The target is a bacterial HicB-like antitoxin domain-containing protein, from a toxin-antitoxin system.

Target sequence: MPTIDYRYTAIFEPLEGGGYQVIVPALPEIVTAGRSLEEAREMARDAIRCALEGMAKEKVPFPKDIPKKPRTEKLRVSLKAA

Starting antibody Fv, with heavy (HC) and light (LC) chains each numbered sequentially: VH: EVQLQESGAELMKPGASVKISCKATGYTSTYIGIEWIKQRPGHSLEWIGEIFIKDGKTYYNEKVKGKVTFTADASSNTAYMQLSSLTSEDSAVYYCARFDHKSSYWGQGTTLTVSS VL: DIELTQSPATLSVTPGDSVSLSCRASQSVRKLLHWYQQKSHESPRLLIKYASKSISGIPSRFSGSGSGTDFTLSINSVETEDFGVYFCQQVYSTVFTFGGGTKLDIK

All structures and binding outcomes here are computed predictions, and none has been measured in an assay.

The first candidate changes HC F to Y at position 99, HC D to Q at 100 and LC R to K at 30. It is level with the start by the score, so the start remains the incumbent. HC Y99 packs against target M43, and HC Q100 removes a negative charge beside target D46. However, LC K30 keeps only the packing on target L15, losing arginine's salt bridge to target E13 and hydrogen bond to target Q21. Gains and losses may cancel.

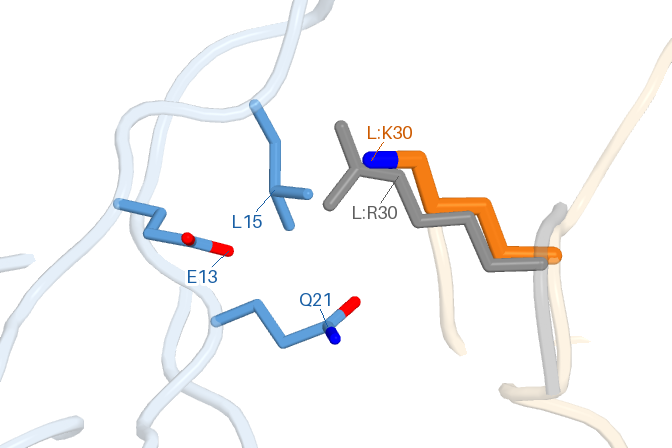
LC R to K at position 30 near target E13, L15 and Q21, with the old side chain gray, the new one orange and the target blue. Dashes in these pictures mark polar contacts in a single prediction; the description keeps to bonds found in a majority of the models.

Next come LC L to E at position 32 and LC F to W at 96. The modelled interaction gets much weaker. LC L32 packed on target A33 and LC F96 on target R35, but the candidate has no reliable pose. A charge on a nonpolar patch or an oversized ring could be responsible.

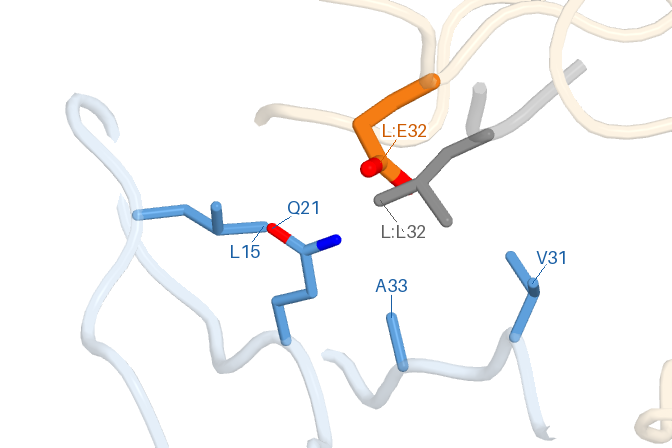
LC L to E at position 32, with target L15, Q21, V31 and A33.

HC S to I at position 103, on its own, is far inferior by the score. The serine makes no steady target contact and the variant cannot be placed confidently, so contacts offer no explanation. Perhaps the branched side chain disturbs CDR-H3.

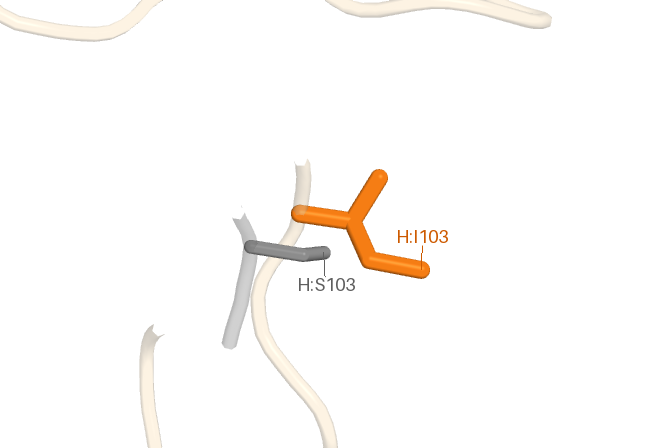
HC S to I at position 103, with no target residue near enough to draw.

Three LC substitutions go in together: R to D at position 30, Y to V at 50 and Y to I at 92. The modelled interaction weakens greatly, leaving no dependable pose. LC D30 would put an acid where arginine paired with target E13. LC Y50 had packed on target V31 and T32 and hydrogen-bonded to T32, while LC Y92 lay against target L15 and G17 and bonded to the E16 backbone. Any of these losses could matter.

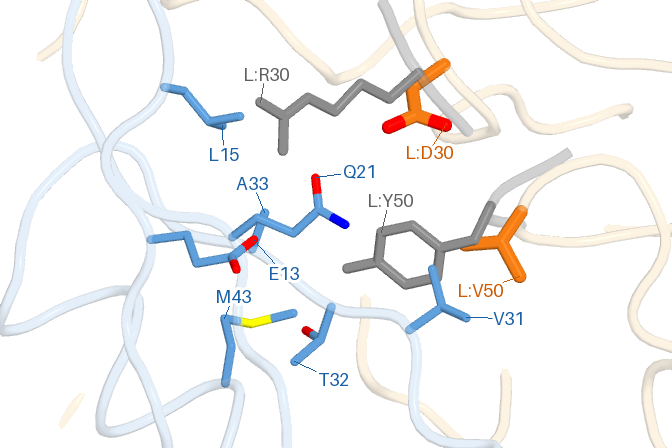
LC Y to V at position 50 and R to D at 30, with target residues including E13, Q21, V31 and T32.

With LC R to I at position 30 and LC F to Q at 96, the candidate is inferior by the score. LC I30 packs on target Q21 but can form neither arginine's salt bridge nor its hydrogen bond. LC Q96 only grazes target R35, where the ring had packed. Both are plausible costs.

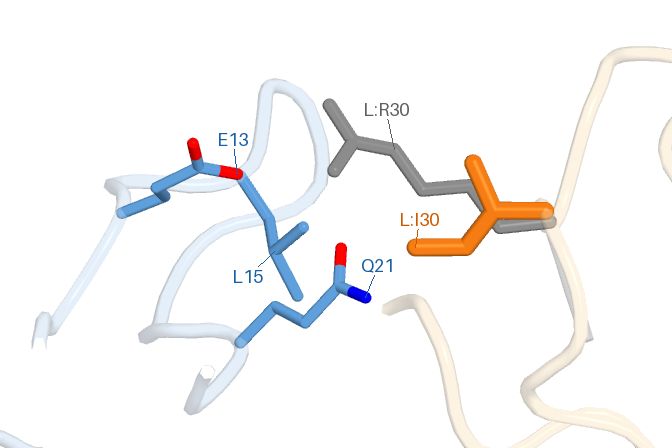
LC R to I at position 30, beside target E13, L15 and Q21.

HC S to K at position 29 leaves the modelled interaction essentially unchanged, and the incumbent stays. The serine's hydrogen bond and packing with target E42 vanish, and the lysine finds no steady partner. That contact appears dispensable.

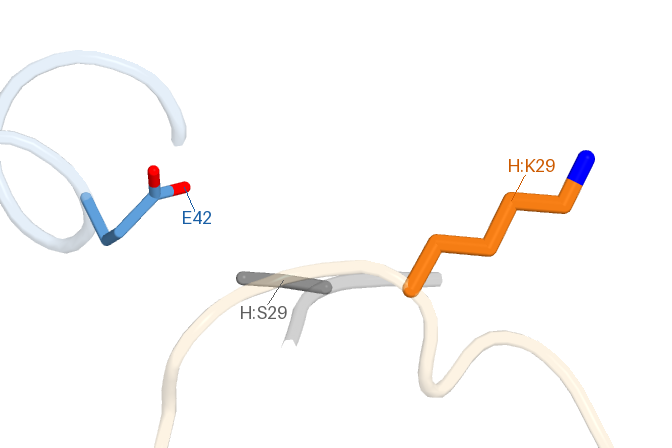
HC S to K at position 29, near target E42.

HC E to Q at position 50 is superior by the score and becomes the incumbent. The glutamate formed a salt bridge with target R35 but also sat close to target E39, whereas glutamine only brushes them. Relieving that repulsion probably outweighs the lost bridge, especially since HC E35 still pairs with target R35.

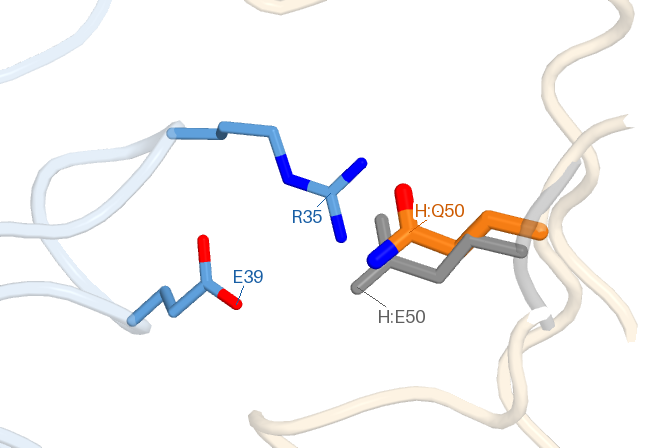
HC E to Q at position 50, with target R35 and E39.

The next candidate combines HC Q back to E at position 50 with HC F to W at 99. The modelled interaction gets far weaker, and no trustworthy pose emerges. The returning acid may again repel target E39, but the start tolerated it. That points to HC W99, perhaps too bulky for a spot where phenylalanine just reached target M43.

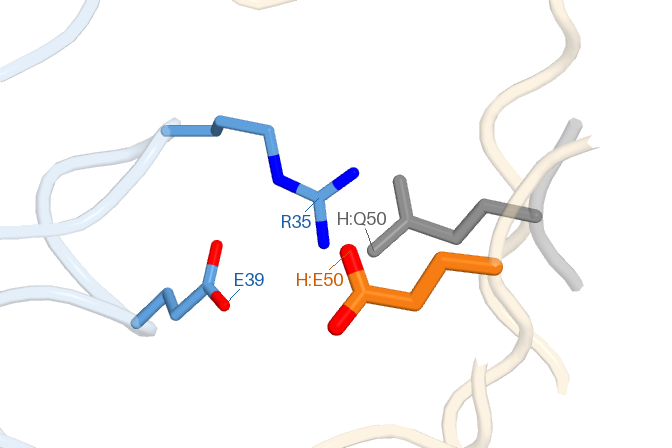
HC Q to E at position 50, with target R35 and E39.

For LC R to W at position 30, the result is inferior by the score. Tryptophan packs against target Q21 and V31, but gives up the salt bridge to target E13, the hydrogen bond to Q21 and the packing on L15. This lone substitution suggests that bulk cannot replace arginine's reach and polar bonding.

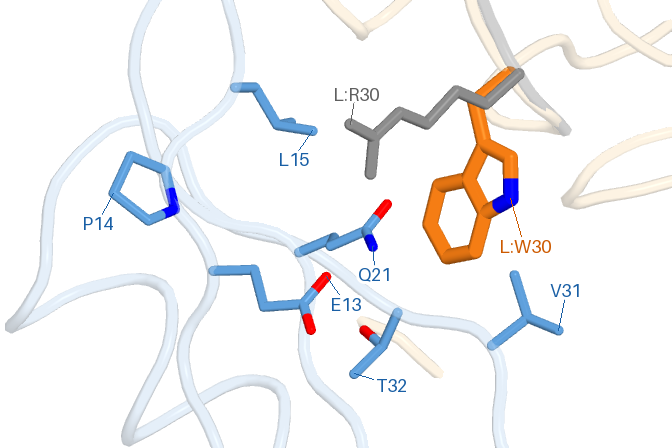
LC R to W at position 30, among target residues including E13, L15, Q21 and V31.

HC S to A at position 29 plus LC Y to F at 50 makes the modelled interaction weaker. HC A29 loses touch with target E42. LC F50 still packs on target V31 and T32 but lacks the hydroxyl that bonded to T32. Since lysine at HC 29 lost the same contact harmlessly, the hydroxyl is the likelier cause, though it is not tested alone.

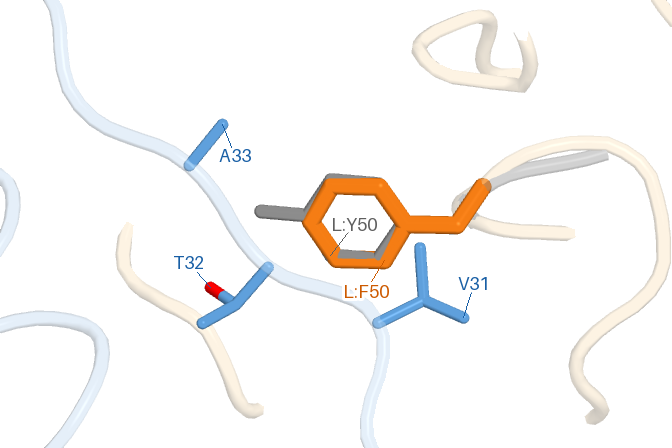
LC Y to F at position 50, against target V31, T32 and A33.

LC T to A at position 94 is about equal by the score and is not carried forward. Packing on target G18 and R35 disappears, while the backbone hydrogen bond to R35 survives. The threonine side chain seems to add little.

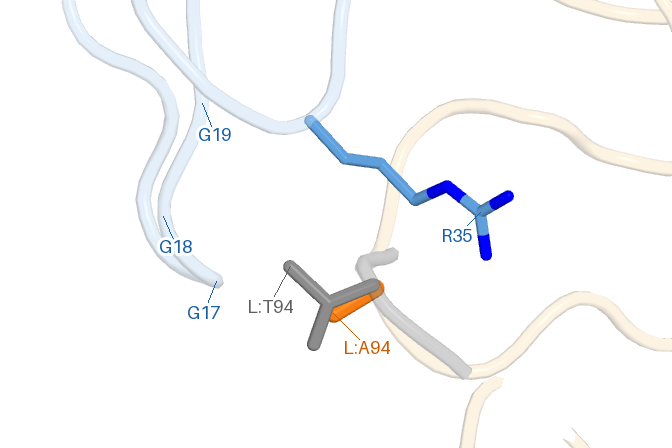
LC T to A at position 94, near target G17, G18, G19 and R35.

With HC K to R at position 102 and LC S to D at 93, the modelled interaction gets stronger, giving a new incumbent. The lysine only packed on target C50. Arginine keeps that, packs on target D46 and forms salt bridges with target D46 and E53, as its broad guanidinium group allows. LC D93 merely skims target G17 and R35. The contacts suggest arginine as the cause, but the pair is not separated.

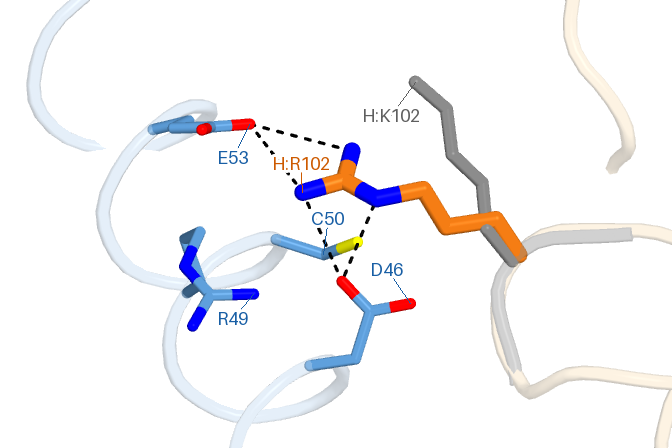
HC K to R at position 102, with target D46, R49, C50 and E53.

LC T to W at position 94 together with LC F to T at 96 proves far inferior by the score. Both old residues packed on target R35, and the new ones hardly reach it. The backbone hydrogen bond from LC 94 goes too, as does the bond from LC K53 to the target E29 backbone. Losing the grip around R35 may shift the wider interface.

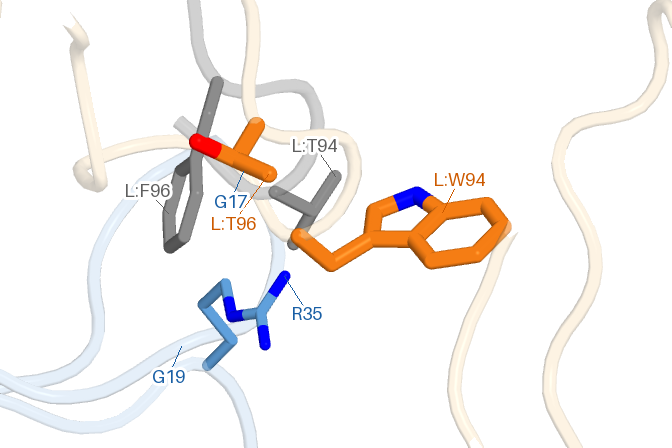
LC T to W at position 94 and F to T at 96, with target G17, G19 and R35.

Another candidate takes HC I to P at position 32, HC R to L at 102 and LC R to K at 30. Its modelled interaction is weaker. HC P32 loses the packing on target E42 and M43, HC L102 cannot bridge to target D46 and E53, and LC K30 again misses target E13 and Q21. A new hydrogen bond from HC Q50 to target E39 apparently does not compensate.

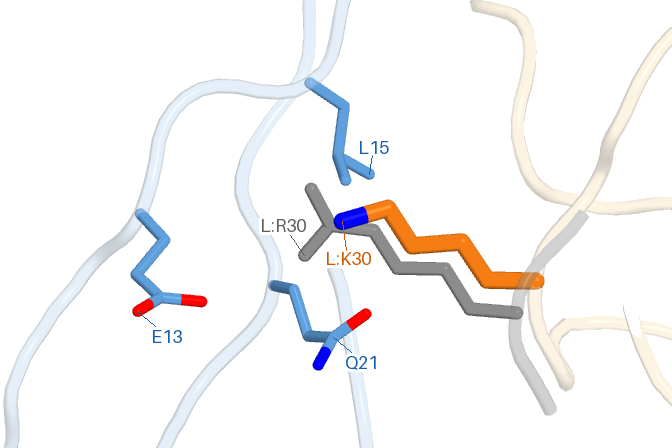
LC R to K at position 30, beside target E13, L15 and Q21.

Three HC substitutions follow: S to K at position 29, E to D at 35 and D to Y at 100. The candidate is superior by the score and takes over as incumbent. HC K29 drops the hydrogen bond to target E42, and HC D35 preserves the salt bridge to target R35. HC Y100 only brushes target M43 and D46 but removes the like charge beside D46, and the backbones of HC H101 and R102 now hydrogen-bond to that aspartate. Charge relief is a plausible reason, although glutamine at HC 100 brought no net gain in the first combination.

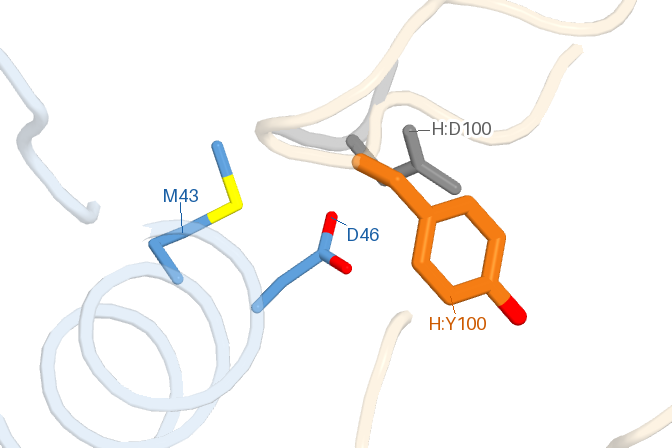
HC D to Y at position 100, near target M43 and D46.

HC Y to V at position 100 with LC Y to N at 92 weakens the modelled interaction. HC V100 packs on target D46, but LC N92 has only a glancing contact with target L15, and LC K53 loses its bond to the target E29 backbone. Trading a ring for a small polar group beside leucine may be the cost, though valine could contribute.

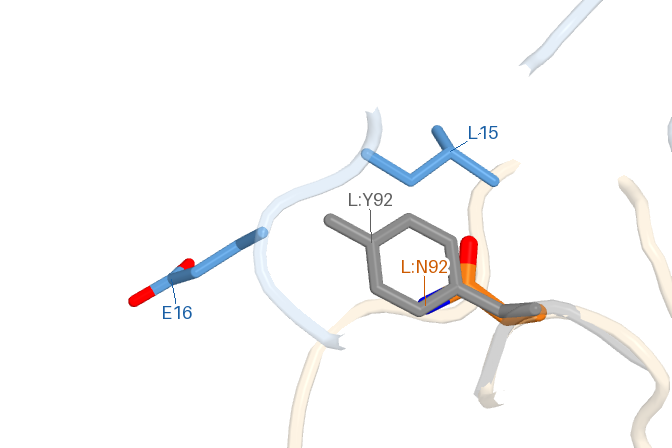
LC Y to N at position 92, with target L15 and E16.

LC Y to P at position 92 comes out inferior by the score. Proline still packs on target L15 and adds target A33 and G34, but LC T94 stops packing on target R35. The added contacts do not predict this result; proline may constrain CDR-L3 unfavorably.

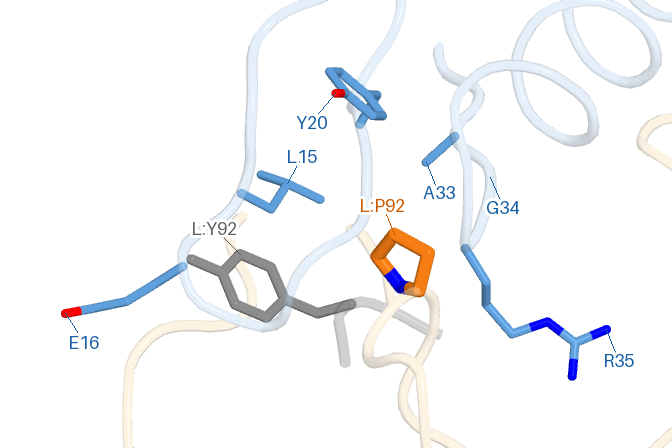
LC Y to P at position 92, among target residues including L15, A33, G34 and R35.

The best design overall is therefore the incumbent carrying HC K29, D35, Q50, Y100 and R102, plus LC D93. It is far superior to the start by the score, with a confidently predicted interface.

Its sequences are: VH: EVQLQESGAELMKPGASVKISCKATGYTKTYIGIDWIKQRPGHSLEWIGQIFIKDGKTYYNEKVKGKVTFTADASSNTAYMQLSSLTSEDSAVYYCARFYHRSSYWGQGTTLTVSS VL: DIELTQSPATLSVTPGDSVSLSCRASQSVRKLLHWYQQKSHESPRLLIKYASKSISGIPSRFSGSGSGTDFTLSINSVETEDFGVYFCQQVYDTVFTFGGGTKLDIK

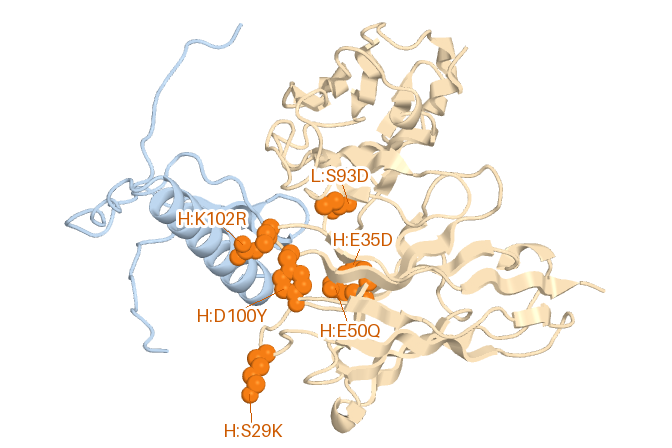
The whole final complex, with the target pale blue, the binder pale orange and the side chains that differ from the start as orange spheres.

Against this target, the predictions favor arginines reaching its acidic patches: LC R30 for target E13 and Q21, and HC R102 for target D46 and E53. Target R35 suits an acid at HC 35 with phenylalanine at LC 96 packed alongside. Neutral residues are preferred at HC 50 and, less certainly, HC 100, where acids sit close to target E39 and D46.

The predictions also favor tyrosine at LC 50, for packing and a hydrogen bond at target T32, and at LC 92, against target L15. The remaining interface includes LC L32 on target A33, LC K53 at the target E29 backbone, HC Y31 and I32 on target E42, and HC H101 among target T32, M43, D46 and A47, though none of these is tested alone. HC 29 accepts lysine and LC 94 accepts alanine. The changes to avoid are tryptophan at LC 30 or HC 99, isoleucine at HC 103, proline at LC 92, and combinations that strip the packing from target R35.